User: The target is a bacterial plasmid maintenance system killer protein: MTNFSVTLYVIRKGEEQELDKKYRDKRTEAFANGEFVSNFQGFSRQAEKRLEILEAATSKEILMMLPSNHFEALGGDRKSQYSIRINKQWRICFEWPDEEPKPFNIEITDYH

The starting binder is a nanobody, numbered sequentially along its chain: EVQLVESGGGVVQPGGSLRLSCAASGFTYRIPLMYWYRQAAGIERELIASIGLRGRTRYVDSVKGRFTISRDNSENTMYLQMNSLRAEDTGLYYCAADVLYVSGSSFLLLLYWGQGTLVTVSS

Co-folded model of the target and the binder:
């Protein structure tokens, strides 16, 4: 029954191409891949910890329930985004469409 | 209760190898980060390596290139492959983990420790 497998794969391939936008920028992607990012060196352990928490969550509701995240829905230029805090100055911003199992466009940024 | 159980310590000659294991149990959700620490006699416990749930690793310079941390999420077990061991690697090796817990209507992130496994590099 080879036709069933091919049809399912094609549909899933379209959805898998959206996963190519997991990280919004090159420095966040490099950091997430374990590379040194000089902009983050002063808080790299805190950033790693918060990124691992984000990526361990199975829904945005779970992120809301961990008080240390300081979860926010963002406005203005970042409407449709959410954030969790690394420290008082730096955040991880991301998009999480309803019913999606993972966040997208993840960005470590100086957000005040 | 969350438990971390280390094993694999022992006596080895300089230049030798050992593989440590840390089995995690009793958690209810996920363990985003796991760590290896070591403590030589009379010295503060030091972080030597960490690994994230997706396999992202970090090492301190003194072990980089000689030690490899890994984790098997299906068995909830972390490993430390230690090669090219030196006398200064002698010490008590601890597993630690940041564990996400459900507590009522919220989640908690708590740090747990194992009891340690002894590594002796005899010169």

Advisor: All structures and binding outcomes here are computational predictions, with no measurement behind them.

User: What does Y29F+S105G do to the nanobody?

Advisor: Y29 hydrogen-bonds to target T58 and rests against target I62, while S105 grazes target M65. The variant is predicted to bind more weakly, so the starting design remains the baseline. The model cannot place it reliably. Losing the tyrosine hydroxyl may cost the bonds to T58, but the two mutations are not separated here.

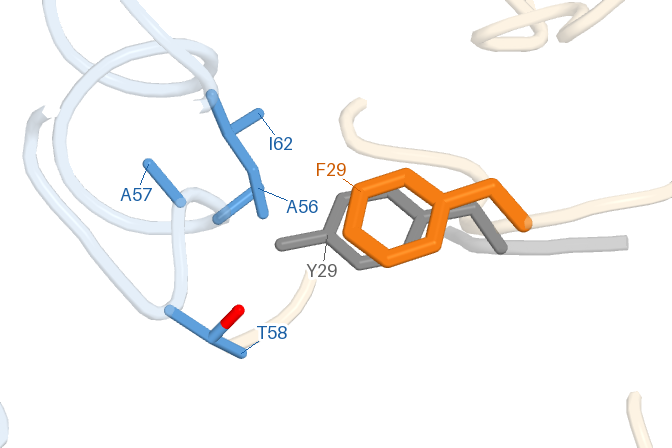
Y29F near target T58 and I62, with the old side chain gray, the new one orange and target residues blue. Only one of the repeated predictions is pictured each time, with dashes for its possible hydrogen bonds; only those that persist from model to model count as bonds in the text.

User: What about G52K?

Advisor: Binder G52, in CDR2, lies just within reach of target E52. Lysine is predicted to bind far worse, and no dependable bound arrangement emerges. Although its charge complements the glutamate, there is probably too little room for a long side chain.

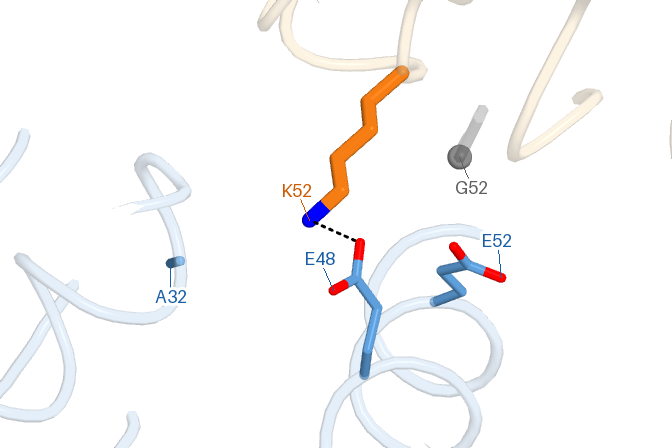
G52K beside target A32, E48 and E52.

User: And Y29L+R56E+L100I+S106G?

Advisor: Y29 contacts target T58 and I62, and R56 forms salt bridges with target E52 and E55 while also holding A32. L100 meets target L66, and S106 skims target M65. This variant is much less likely to bind, by the model, and its contacts are uncertain. Placing a negative charge beside two glutamates is a plausible cause, though any of the mutations could contribute.

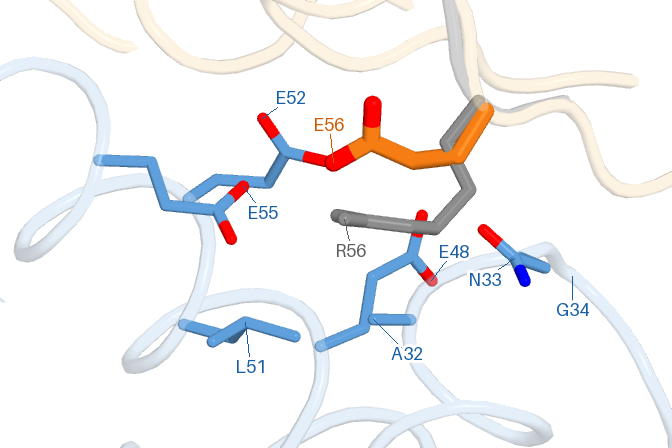
R56E overlaid on the baseline's pose, near target A32, E52 and E55.

User: How does F107L fare?

Advisor: F107, in CDR3, sits against target I62, M65 and L66, with a hydrogen bond between its backbone and that of M65. The variant is predicted to bind more tightly and becomes the baseline. Leucine keeps the same contacts, so they do not explain the gain. A smaller, flexible side chain may simply fit this hydrophobic patch more comfortably.

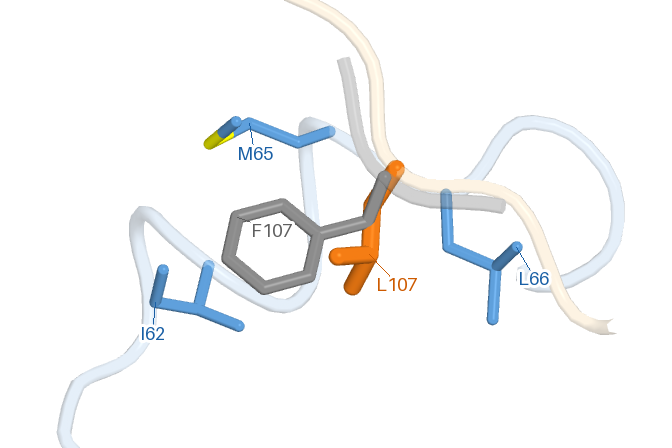
F107L with target I62, M65 and L66.

User: What happens with R30M+R54T?

Advisor: R30 hydrogen-bonds to the backbone of target A56. R54 lies against target E55, but also near the positively charged target K22. The pair is predicted to be beneficial, and both mutations carry forward.

M30 only brushes A56, whereas T54 contacts E55 and hydrogen-bonds to target E52 through both side chain and backbone. Binder L53 adds a backbone bond to E52, and L100 gains packing with target L66. Meanwhile, binder Y29 loses its bonds to target T58, and binder P32 its contact with E52. Less repulsion and better hydrogen bonding around E52 may outweigh those losses, but neither mutation can take the credit alone.

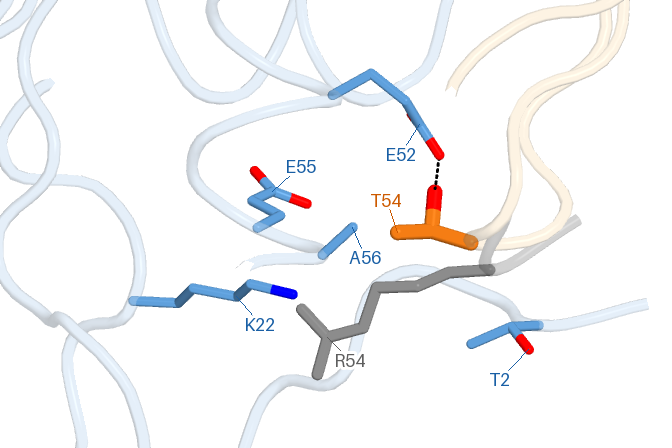
R54T among target K22, E52, E55 and A56.

User: What does L111Y do?

Advisor: L111, in CDR3, has no consistent contact with the target. The mutation is predicted to be neutral and is not kept. Tyrosine finds no lasting partner either, which probably explains the result.

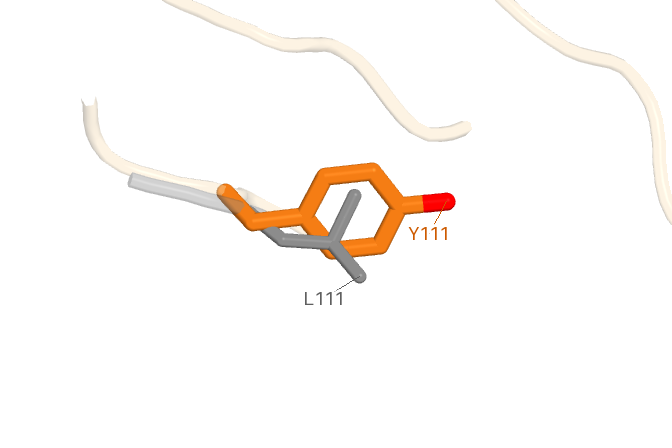
L111Y, with no target residue close enough to show.

User: What about R56E alone?

Advisor: In this baseline, R56 pairs with target E52 and E55, hydrogen-bonds to target Y23 and the A32 backbone, and leans on A32 and L51. Glutamate is predicted to be strongly deleterious, leaving no trustworthy placement for the nanobody. The charge reversal probably turns attraction to the acidic patch into repulsion, and it could be enough to account for the earlier result with R56E in combination.

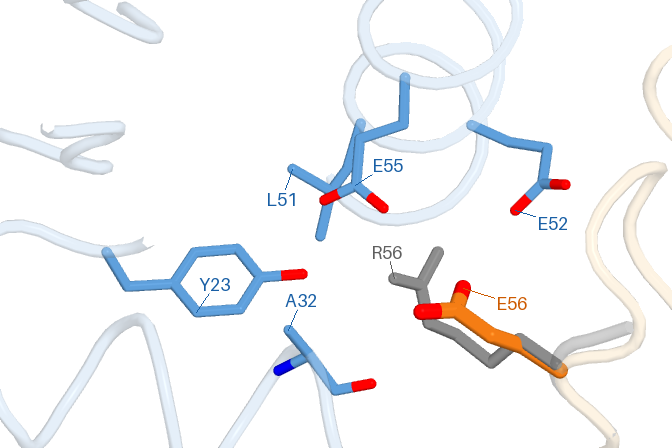
R56E overlaid on the baseline's pose, with target Y23, A32, L51, E52 and E55.

User: And L33V?

Advisor: L33, in CDR1, lies against K49 and E52 on a target helix. Valine is predicted to bind better and joins the baseline. It keeps both contacts and adds target E48. Elsewhere, binder M30, Y35 and L109 gain packing with target A56, R45 and L66, respectively, while T54 loses its contact with target E55. The shorter side chain may let the nanobody settle closer to the helix.

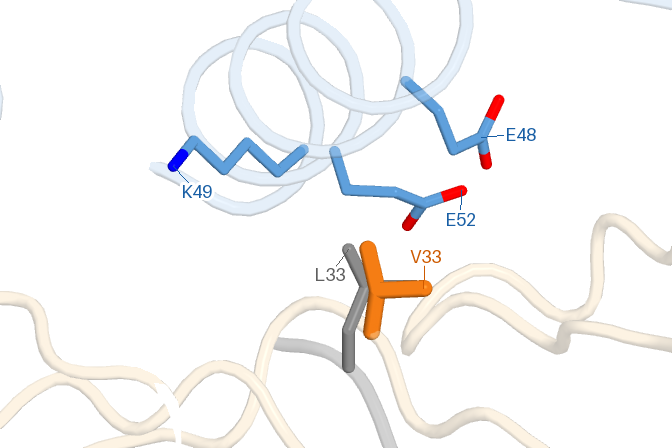
L33V against target E48, K49 and E52.

User: How does L111Y behave on this baseline?

Advisor: L111 still lacks a regular target partner. Predicted binding is about the same with tyrosine, so leucine stays. The ring now reaches target R45, but that contact apparently adds little.

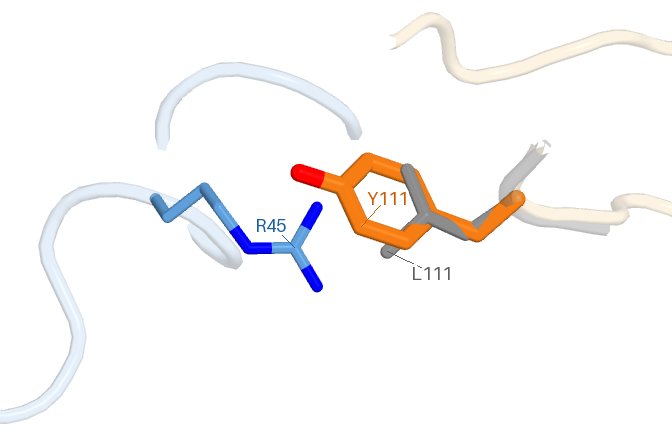
L111Y beside target R45.

User: What comes of S106L?

Advisor: S106 makes only glancing contact with target M65 and P67. By the model, the variant is about as likely to bind as the baseline, which stands. Leucine rests against P67, perhaps too peripherally to bury much surface.

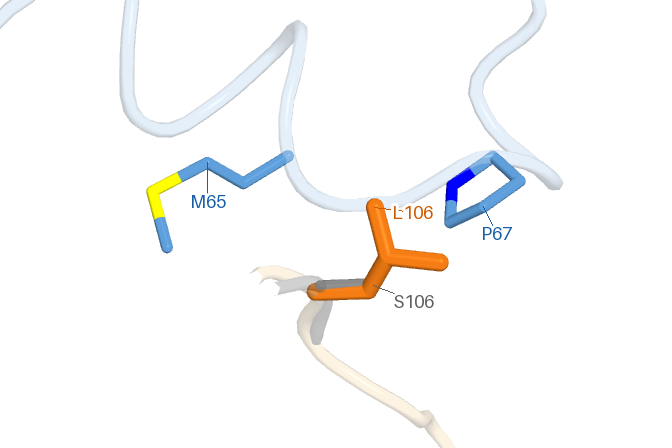
S106L near target M65 and P67.

User: What about Y29D?

Advisor: Y29 now contacts just target I62. The variant is predicted to bind far more weakly and is dropped. Aspartate makes no stable target contact, and binder D98 also loses its packing against target K49. A short, charged side chain is probably a poor substitute for a ring beside hydrophobic I62.

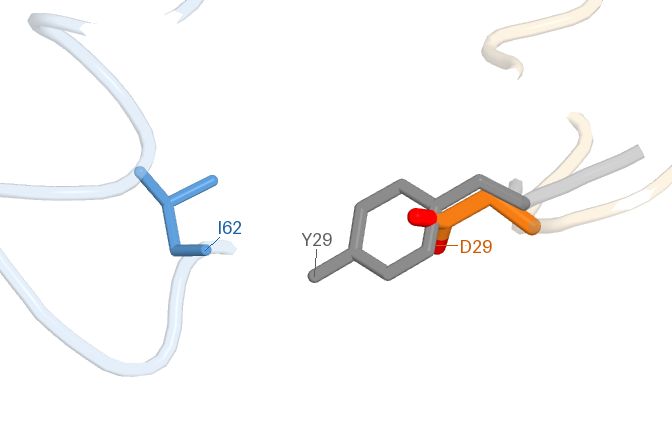
Y29D next to target I62.

User: And S105G by itself?

Advisor: S105 lightly touches target M65. The mutation is predicted to be neutral, and the baseline is unchanged. Glycine makes the same faint contact, suggesting that the serine side chain contributes little.

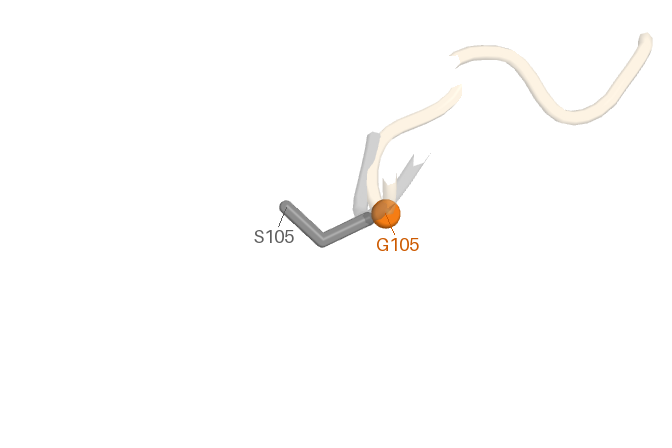
S105G, with no target residue near enough to be drawn.

User: How does Y29F+L53I+T57I+L111Y fare?

Advisor: Y29 meets target I62, and the L53 backbone bonds to target E52. T57 grazes target G34, while L111 has no consistent partner. The variant is predicted to bind more tightly, so all four mutations enter the baseline.

The binder's F29, I53 and I57 preserve the earlier contacts, and Y111 adds target R45. Since L111Y alone is neutral, the contacts do not reveal the source of the gain. Y29F may be tolerated here, despite the result for Y29F+S105G, because the tyrosine's bonds to target T58 are already gone.

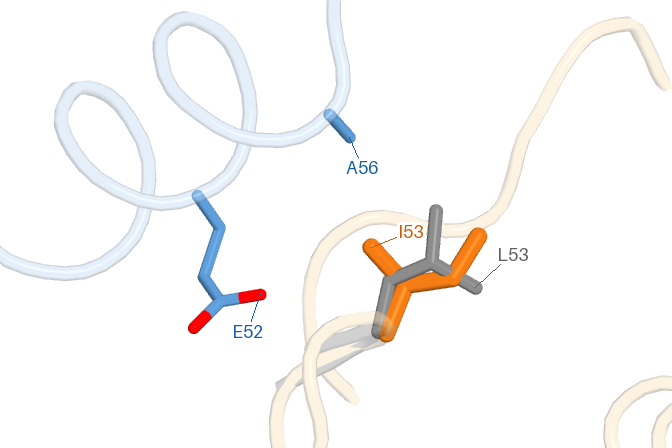
L53I near target E52 and A56.

User: What happens with V33Y+S50N+G52R+R56Q?

Advisor: V33 sits against target E48, K49 and E52. S50 has no regular contact, G52 skims target E52, and R56 holds its network around target Y23, A32, E52 and E55. The combination is predicted to bind far worse and is set aside, with no reliable complex to inspect. Larger residues at binder positions 33 and 52 may crowd the helix, and glutamine cannot form salt bridges, but their separate effects are unknown.

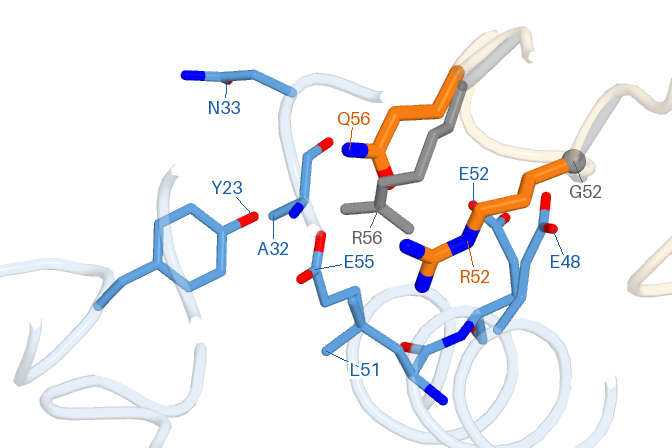
R56Q and G52R overlaid on the baseline's pose, near target Y23, A32, E48, E52 and E55.

User: What does V102P do?

Advisor: V102, in CDR3, makes no sustained target contact. Predicted binding is essentially unchanged, so valine stays. Proline does not engage the target either, and the loop seems to tolerate its rigidity.

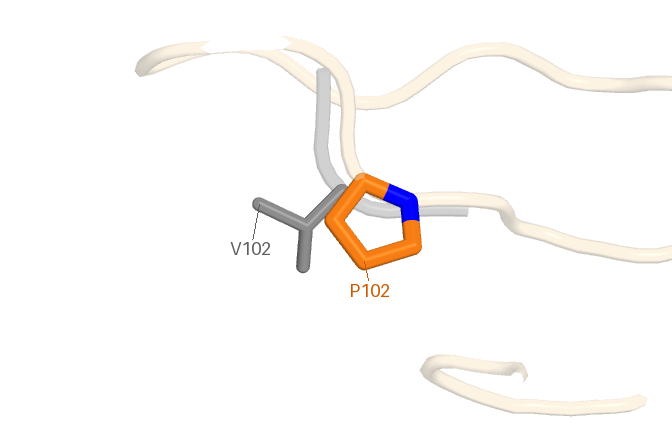
V102P, with no target residue close enough to appear.

User: And R56W+R58A?

Advisor: R56 bridges target E52 and E55. R58 forms a salt bridge with target E48, bonds to the target F31 backbone and lies along F31 and G34. The variant is far less likely to bind, by the model, and the baseline holds. Its contacts cannot be assigned with confidence. Removing both positive charges probably deprives the glutamates of their main partners, although R58A is not tested alone.

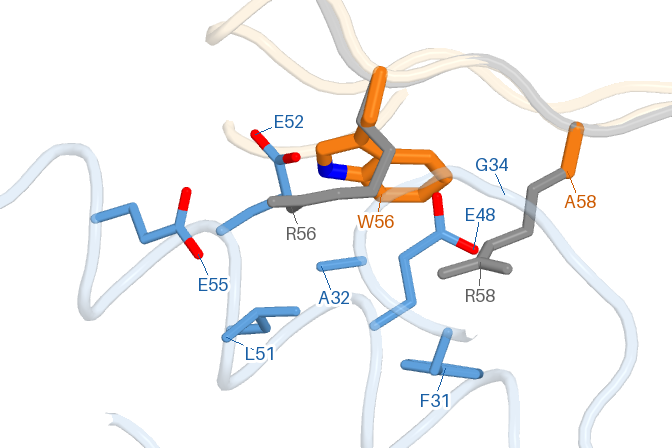
R56W+R58A overlaid on the baseline's pose, with target F31, G34, E48, E52 and E55.

User: Which design is best overall?

Advisor: It carries Y29F+R30M+L33V+L53I+R54T+T57I+F107L+L111Y and is predicted to bind far better than the start, with a confidently modelled interface. Its sequence is: EVQLVESGGGVVQPGGSLRLSCAASGFTFMIPVMYWYRQAAGIERELIASIGITGRIRYVDSVKGRFTISRDNSENTMYLQMNSLRAEDTGLYYCAADVLYVSGSSLLLLYYWGQGTLVTVSS

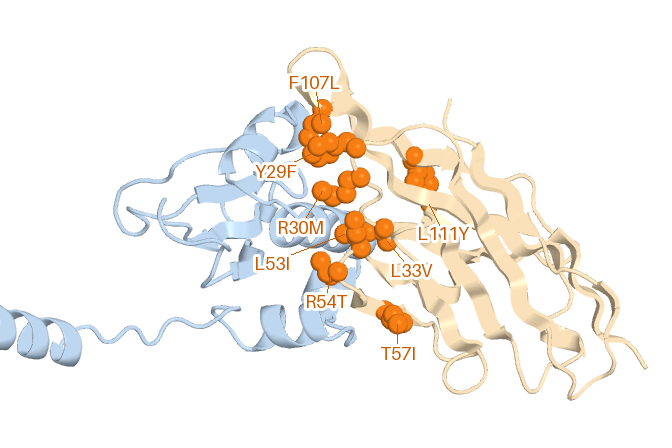
The final complex, with the target pale blue, the binder pale orange and side chains that differ from the start as orange spheres.

User: What does this target want from a binder?

Advisor: The predictions favor positive charge and hydrogen-bond donors facing target E48, E52 and E55. Binder R56 has the clearest support, with R58 supplying another salt bridge, and T54 and the backbone at position 53 bonding to E52. Arginine is not needed everywhere: replacing it at binder positions 30 and 54 together, the latter near target K22, is predicted to help.

They also favor hydrophobic side chains of suitable size. These include a compact valine at binder position 33 against the helix, an aromatic ring at 29 beside target I62, and leucines at 100, 107 and 109 over the patch formed by target I53, M65 and L66. Binder Y35, D98 and Y111 surround target R45, though the single mutations at 111, like those at 102, 105 and 106, make little predicted difference.

The predictions argue against acidic residues at binder positions 29 and 56, long side chains in place of binder G52, and removing R56 and R58 together.